The site on this target, a response regulator from Comamonadaceae (possibly just one domain of it), posed a problem of mixed chemistry. Its largely helical surface set acidic side chains right beside aliphatic and aromatic ones, so a binder had to cover the greasy parts without leaving the charges short of partners. The binder was a nanobody. All structures and outcomes described here were predicted by a model, and none was measured in an experiment.

Target sequence: MHLQAYVIEDNPTIRENLVGTLEELTSVRVAGTSATEDEAIGWIEANPDGWDLVIVDLFLKQGSGIHLAERIARRRPSQKIVVFSNYINPSVRKRCAQIGVDAVFDKSTEIDALVDYCAHQCFRIAQAHREAA

Starting nanobody: QVQLQESGGGLVQAGGSLRLSCAASGSDIAIKVAGWYRQAPGKQRELVAHSFMSPPPMYADSVKGRFTISRDNAKNTVYLQMNSLKPEDTAVYYCNAVIRAGNRPLRKYWGQGTQVTVSS

Backbone model:
Amino acid sequence: MHLQAYVIEDNPTIRENLVGTLEELTSVRVAGTSATEDEAIGWIEANPDGWDLVIVDLFLKQGSGIHLAERIARRRPSQKIVVFSNYINPSVRKRCAQIGVDAVFDKSTEIDALVDYCAHQCFRIAQAHREAA
Amino acid sequence: QVQLQESGGGLVQAGGSLRLSCAASGSDIAIKVAGWYRQAPGKQRELVAHSFMSPPPMYADSVKGRFTISRDNAKNTVYLQMNSLKPEDTAVYYCNAVIRAGNRPLRKYWGQGTQVTVSS
């Protein structure tokens, strides 16, 4: 059982590296990616049950990651929204918490913590499915 | 450069205890995510226990209450304390870890395995 993730990141090098890191080091499966808010909303609305984890960059060339997080904040308890972005400061963390974002990670300093979070979510979901069977 | 080496396996009577160690070698290394897996003859490798940076460890149902995973970051070593051992615990035990070495990207490593045999 793989955790289904969706990644919103407009830098193709960062996006490819993130996807590769998650899929190599954890049991995450990236179900899709987008570079824009509108693309992401389109996918999420078409796949309301197709994701366990959304990873959002706050600063997109087209659209806004914070606005995207607000638009998808209402979700099932098992669905997690995670911010992975530059320019993380206490004010940004507070706003993300107010929106209901589950975790926030700074791209420059916190990739190790993101990997830890994703690994733990993979095991949590795998264990939940085993108990339900 | 970075290597994982398991130790502490052996032959033990049912009801006994063993402590497995998984030592990571290398300069300027930090273990991030680590776990123990096992494989019995003719069976698939299965998770036994997993340690994380922040959340509490997780265990397979078959070992809960009997096994404890822990780590010593100063020694770059992950441990598995195995108590109340049963013949069904007989397997090769493998260590797995995600490790950062210096400024290099994170990488996943496996040890070569250590045999645990529990006699009745």
């Amino acid at each position: 059982m793989h955790l289904q993730a969706y990644v919103i990141e407009d830098n193709p090098t960062i996006r490819e590296n993130l996807v590769g890191t998650l899929e190599e080091l954890t049991s995450v499966r990236v179900a899709g990616t987008s570079a824009t808010e509108d693309e992401a909303i389109g996918w999420i609305e078409a796949n309301p049950d197709g994701w366990d984890l959304v990873i959002v960059d706050l600063f997109l060339k087209q659209g806004s990651g914070i606005h995207l997080a607000e638009r998808i904040a209402r979700r099932r308890p098992s669905q997690k929204i995670v911010v992975f972005s530059n320019y993380i400061n206490p004010s940004v963390r507070k706003r993300c918490a107010q929106i209901g974002v589950d975790a926030v990670f700074d791209k420059s300093t916190e990739i190790d913590a993101l990997v830890d979070y994703c690994a733990h979510q993979c095991f949590r979901i795998a264990q939940a499915h085993r108990e339900a069977a | 450069q970075v290597q994982l080496q398991e130790s502490g396996g052996g032959l033990v009577q049912a009801g006994g205890s063993l402590r497995l160690s998984c030592a990571a070698s290398g300069s300027d290394i930090a273990i991030k995510v680590a776990g123990w897996y096992r494989q019995a003859p003719g069976k698939q490798r299965e998770l036994v226990a997993h340690s994380f940076m922040s959340p509490p460890p997780m265990y397979a149902d078959s070992v809960k209450g009997r096994f404890t995973i822990s780590r010593d970051n100063a020694k770059n070593t992950v441990y598995l304390q195995m108590n109340s051992l049963k013949p069904e615990d007989t397997a090769v035990y493998y260590c797995n870890a995600v490790i950062r070495a210096g400024n290099r990207p994170l990488r996943k490593y496996w040890g070569q395995g250590t045999q645990v045999t529990v006699s009745s």

Numbering runs sequentially along each chain and follows no antibody scheme. In the starting model, the binder's Lys32 (CDR1) and Arg100 (CDR3) formed salt bridges with target Asp112. CDR2 lay along the helix carrying target Asp116, His120 and Phe123, while CDR3 reached target Leu25 and Val115. Each step mutated the best design so far, called the parent. Mutations always refer to the binder.

## Step 1: L106Y

With L106Y, the design came out far behind in the prediction. Leu106 in CDR3 had packed against target Leu25, Asp112 and Val115, whereas the tyrosine variant could not be placed on the target with confidence. A long, rigid phenol may have been a poor fit where a branched aliphatic group had sat.

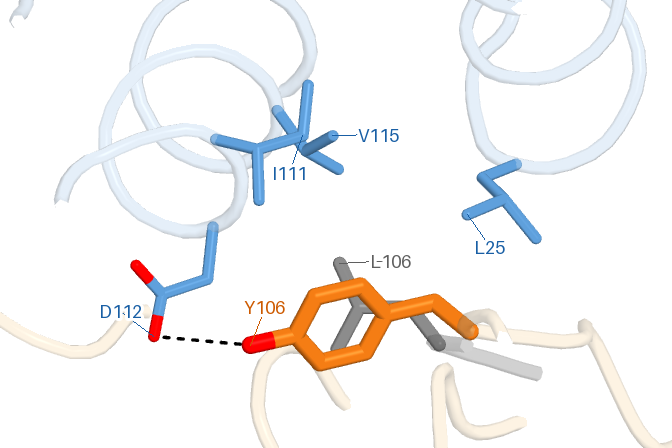
L106Y is shown beside target Leu25, Ile111, Asp112 and Val115, with the old side chain in gray, the new one in orange and target residues in blue. Only one of the repeated predictions is pictured each time, with dashes for its possible hydrogen bonds; some don't hold up in repeat predictions, and the text doesn't count them.

## Step 2: M53L and R100K

Together, M53L and R100K sharply reduced predicted binding. In CDR2, Leu53 kept methionine's packing on target Asp112 and Asp116 and its backbone hydrogen bond to Asp116. Lys100, however, lost arginine's salt bridge to Asp112 and found no lasting partner. Lysine's shorter reach was a plausible cause, though the two mutations were not tested separately.

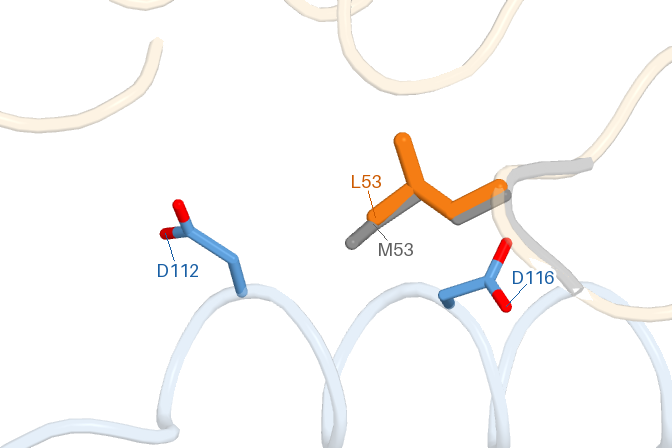
The close-up shows M53L with target Asp112 and Asp116.

## Step 3: F52H

F52H left the design well behind the parent in the prediction. Phe52 in CDR2 had rested on target Ala119, His120 and Phe123. Histidine kept Ala119 and His120 and gained a hydrogen bond to Asp116, but no longer reached Phe123. New hydrogen bonds appeared elsewhere too, yet the polar gains apparently could not replace the contact between two phenyl rings.

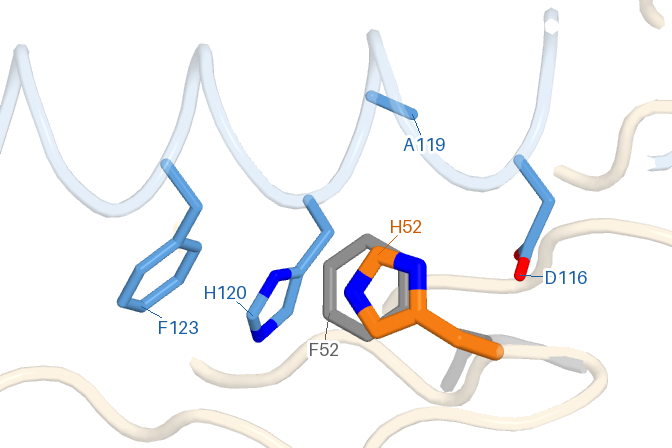
F52H is drawn with target Asp116, Ala119, His120 and Phe123.

## Step 4: V33H and P55N

The combination of V33H and P55N improved predicted binding and became the new parent. His33 in CDR1 packed on target Asp116 as valine had, and Asn55 in CDR2 touched target His120 as proline had. Nearby, the binder's Phe52 picked up Asp116 and Met53 picked up Ala113, while Ser54 lost its backbone hydrogen bond to Asp116. Removing a proline may have let CDR2 settle differently, but neither mutation could be credited alone.

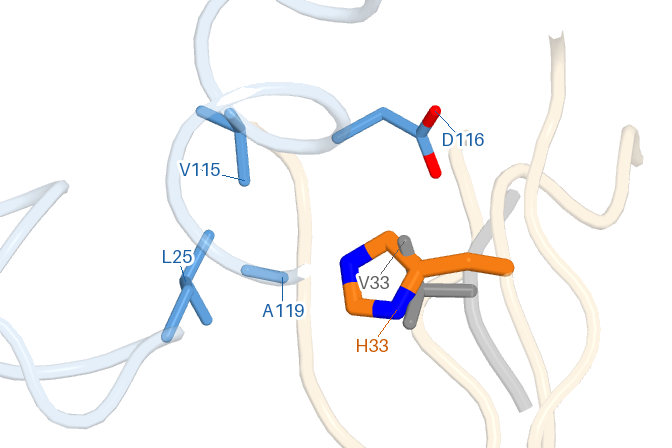
V33H appears alongside target Leu25, Val115, Asp116 and Ala119.

## Step 5: M53K and L106F

When M53K was paired with L106F, predicted binding was greatly reduced. The model gave no reliable arrangement of the complex, so nothing could be said about new contacts. Met53 had packed on target Ala113 and Asp116, and Leu106 on Leu25, Asp112 and Val115. The result echoed the earlier aromatic at 106, although the added charge at 53 might also have contributed.

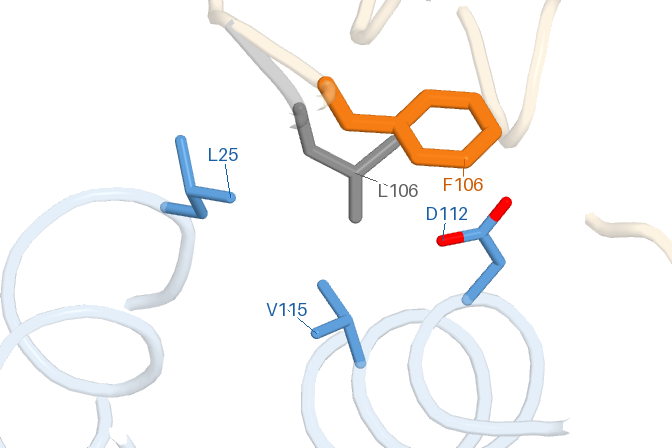
L106F, laid onto the parent's pose, is shown with target Leu25, Asp112 and Val115.

## Step 6: N55G and R100Y

The variant carrying N55G and R100Y fell far behind in the prediction. Glycine gave up Asn55's contact with target His120. Tyr100 still lay against target Asp112 but, being neutral, could not form a salt bridge, and the binder's Leu106 slipped off Leu25 and Asp112. Either the lost charge pair or a more flexible CDR2 could have been responsible.

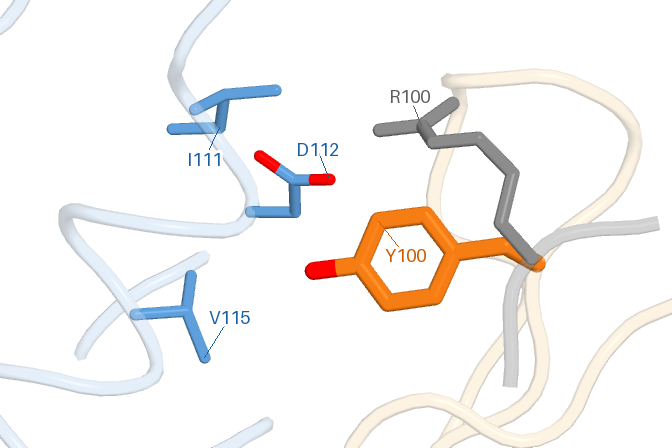
R100Y is pictured with target Ile111, Asp112 and Val115.

## Step 7: F52L and K108V

Introducing F52L and K108V reduced predicted binding by a wide margin, and no dependable pose emerged. The parent's Phe52 had spanned target Asp116, Ala119, His120 and Phe123, and Lys108 in CDR3 had leaned on target Leu25. Both replacements were hydrophobic but smaller, so lost reach at either position was a possible explanation.

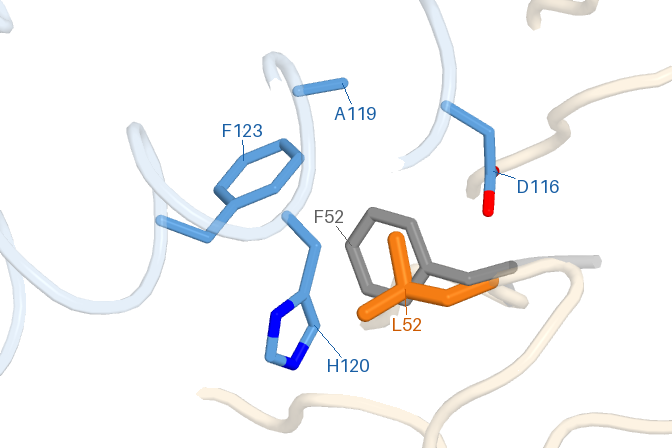
F52L, overlaid on the parent's pose, is drawn with target Asp116, Ala119, His120 and Phe123.

## Step 8: H33I

H33I came out ahead in the prediction and was carried forward. Isoleucine packed on target Asp116 just as histidine had, so its own contact did not explain the gain. Around it, the binder's Ser54 recovered its backbone hydrogen bond to Asp116, and Lys108 formed one to the backbone of target Leu25. The loops may have seated better overall, even though Met53 left Ala113 and the binder's Asp61 drew near the like-charged target Glu131.

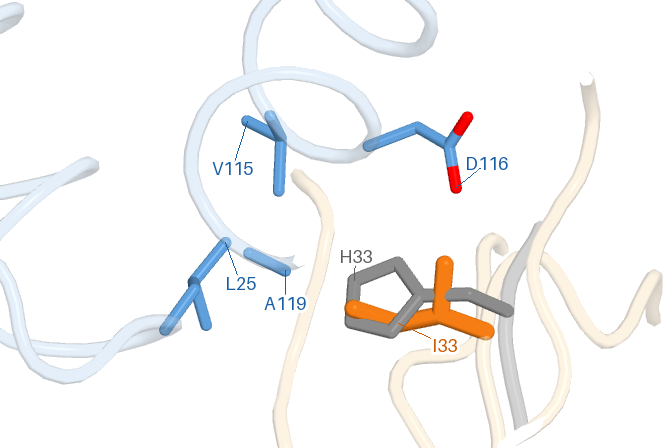
H33I is shown among target Leu25, Val115, Asp116 and Ala119.

## Step 9: V98I

After V98I, predicted binding was essentially unchanged, and the parent was kept. Val98 in CDR3 had only grazed target Leu25. The larger isoleucine packed against it, and the binder's Ile33 also reached target Val115. The extra hydrophobic contact brought no evident benefit.

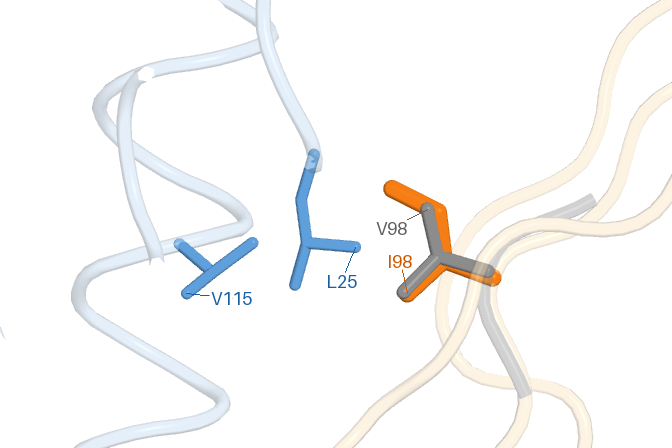
The view shows V98I with target Leu25 and Val115.

## Step 10: M58Q and L106W

M58Q with L106W put the design a long way behind in the prediction. Met58 in CDR2 had covered target His120, Phe123 and Gln127, whereas the more polar glutamine retained only Phe123. Trp106 touched the same target residues as leucine, but the binder's Lys108 lost its hydrogen bond and Ile33 moved from Asp116 to Val115. The bulky indole may have displaced its neighbors, though its effect could not be separated from that of Gln58.

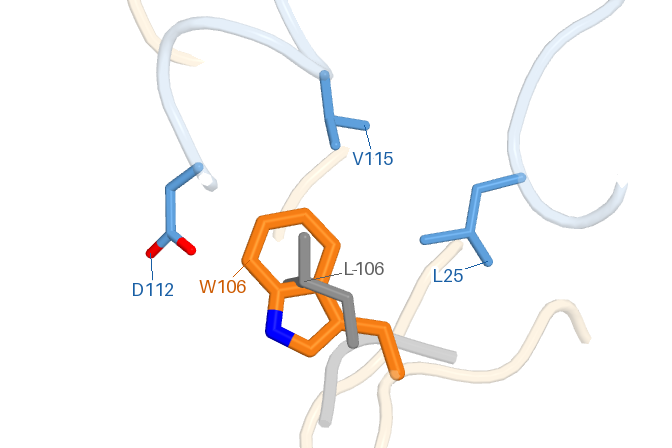
L106W is displayed against target Leu25, Asp112 and Val115.

## Step 11: M53I and N55Y

Predicted binding was improved by M53I and N55Y, and this variant took over as parent. Ile53 preserved methionine's packing on target Asp112 and Asp116, along with the backbone hydrogen bond. Where Asn55 had touched only His120, tyrosine spread across target Asp116, Tyr117 and His120. The binder's Asp61 also no longer sat close to Glu131. The ring's broader coverage was an appealing explanation, but Ile53 may have shared in the gain.

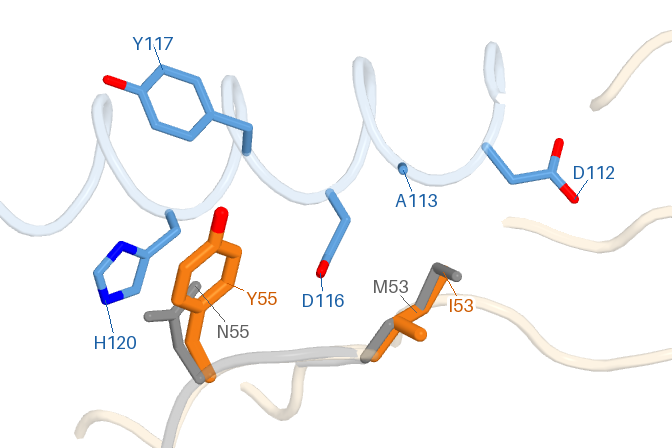
M53I and N55Y are shown with target Asp112, Ala113, Asp116, Tyr117 and His120.

## Step 12: F52H and Y55Q

Making F52H and Y55Q together strongly reduced predicted binding. His52 again gained a hydrogen bond to target Asp116 and lost Phe123. Gln55 held on to His120 but not to Asp116 or Tyr117. Both positions thus gave up contact with an aromatic target residue, and since F52H had already been costly alone, glutamine's share was unclear.

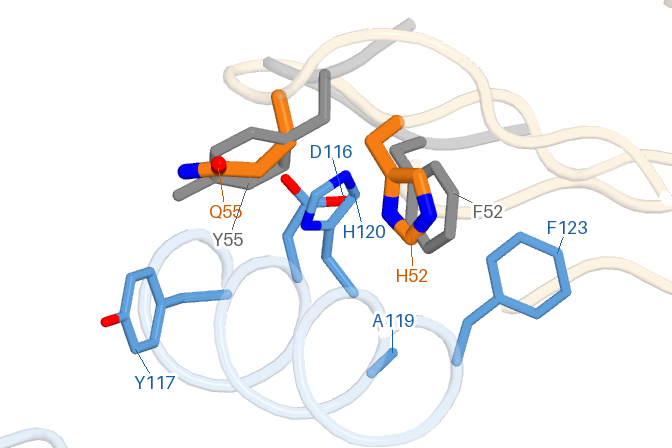
F52H and Y55Q appear with target Asp116, Tyr117, Ala119, His120 and Phe123.

## Step 13: I33Q and R107K

With I33Q and R107K, the design finished about level in the prediction, so the parent stayed. Gln33 merely brushed target Val115, Asp116 and Ala119, where isoleucine had packed on Asp116. Position 107 in CDR3 hardly met target Leu25 as either arginine or lysine. Unless the two effects canceled, position 33 did not strictly need a hydrophobic side chain.

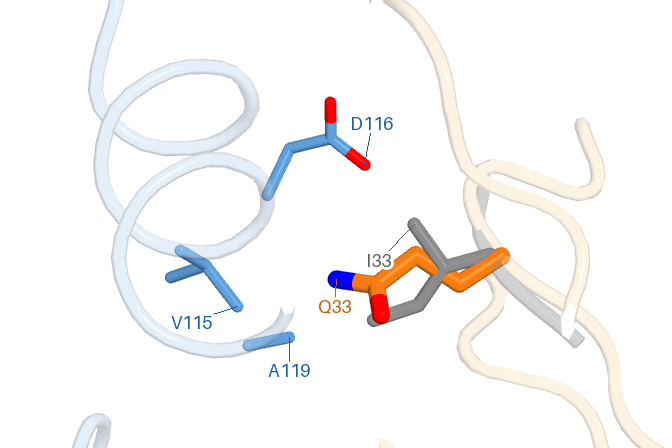
I33Q is drawn near target Val115, Asp116 and Ala119.

## Step 14: Y55V and K108E

The Y55V and K108E variant trailed far behind in the prediction, with no trustworthy model of the complex. Valine removed the ring that had covered target Asp116, Tyr117 and His120. Glutamate replaced a lysine that had packed on target Leu25 and hydrogen bonded to its backbone. A carboxylate cannot donate such a bond and might be repelled by this acidic surface, but either mutation could have driven the loss.

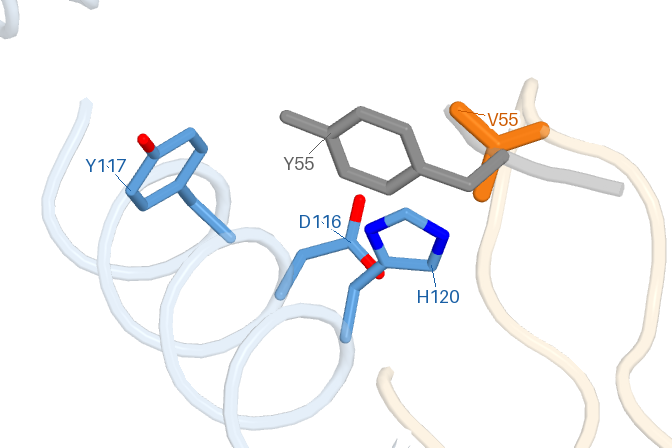
Y55V, superimposed on the parent's pose, is shown with target Asp116, Tyr117 and His120.

## Step 15: Y55T

On its own, Y55T reduced predicted binding substantially. Threonine touched target His120 but lost Asp116 and Tyr117, and the binder's Ile53 came away from Asp112. A new hydrogen bond from Ser54 to Asp116 did not compensate. This single mutation showed that tyrosine mattered in this parent, probably through the area its ring covered.

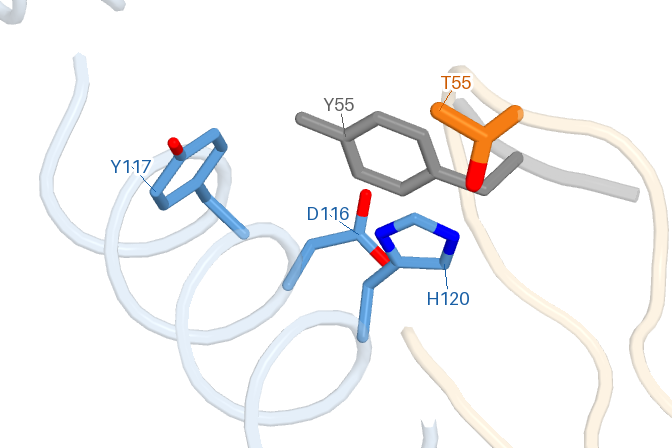
Y55T is pictured beside target Asp116, Tyr117 and His120.

## The resulting design and what the target wanted

The best design was the one from step 11, carrying V33I, M53I and P55Y relative to the start. It came out far ahead of the starting nanobody in the prediction, with a confidently modeled interface.

Final nanobody: QVQLQESGGGLVQAGGSLRLSCAASGSDIAIKIAGWYRQAPGKQRELVAHSFISYPPMYADSVKGRFTISRDNAKNTVYLQMNSLKPEDTAVYYCNAVIRAGNRPLRKYWGQGTQVTVSS

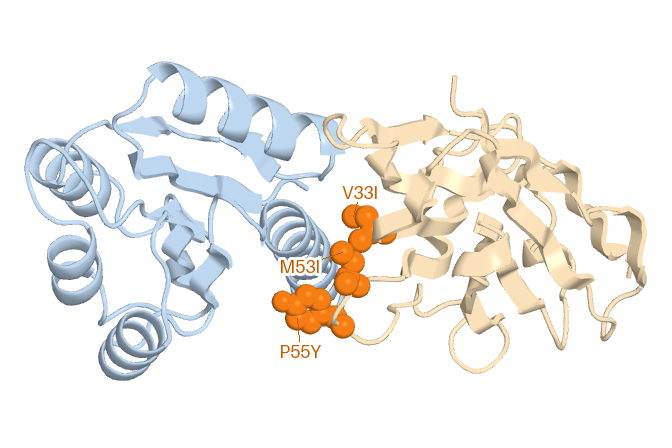
The whole final complex is shown with the target in pale blue, the binder in pale orange and the side chains that differ from the start as orange spheres.

The predictions favored aromatic coverage of the target helix by CDR2, with Phe52 on Ala119, His120 and Phe123, and Tyr55 on Asp116, Tyr117 and His120. In CDR3 they favored a compact aliphatic Leu106 against Leu25 and Val115. These three positions had the clearest support, since a single mutation at each caused a large predicted loss.

Evidence from paired mutations also favored keeping Arg100 for its salt bridge to target Asp112, Lys108 at Leu25, and Met58 over Phe123 and Gln127. The binder's Lys32, which also paired with Asp112, and its Leu47 and His50, which touched Phe123, were never varied. Position 53 worked as methionine or isoleucine, with its backbone bonded to Asp116. Isoleucine was preferred to histidine at 33, while glutamine there and conservative changes at 98 and 107 appeared tolerated.

The changes to avoid, as modeled, were aromatic rings at 106, smaller side chains in place of Phe52 or Tyr55 and, less certainly, replacement of the basic residues at 100 and 108. Extra hydrogen bonds to target Asp116 did not make up for lost aromatic packing in these predictions.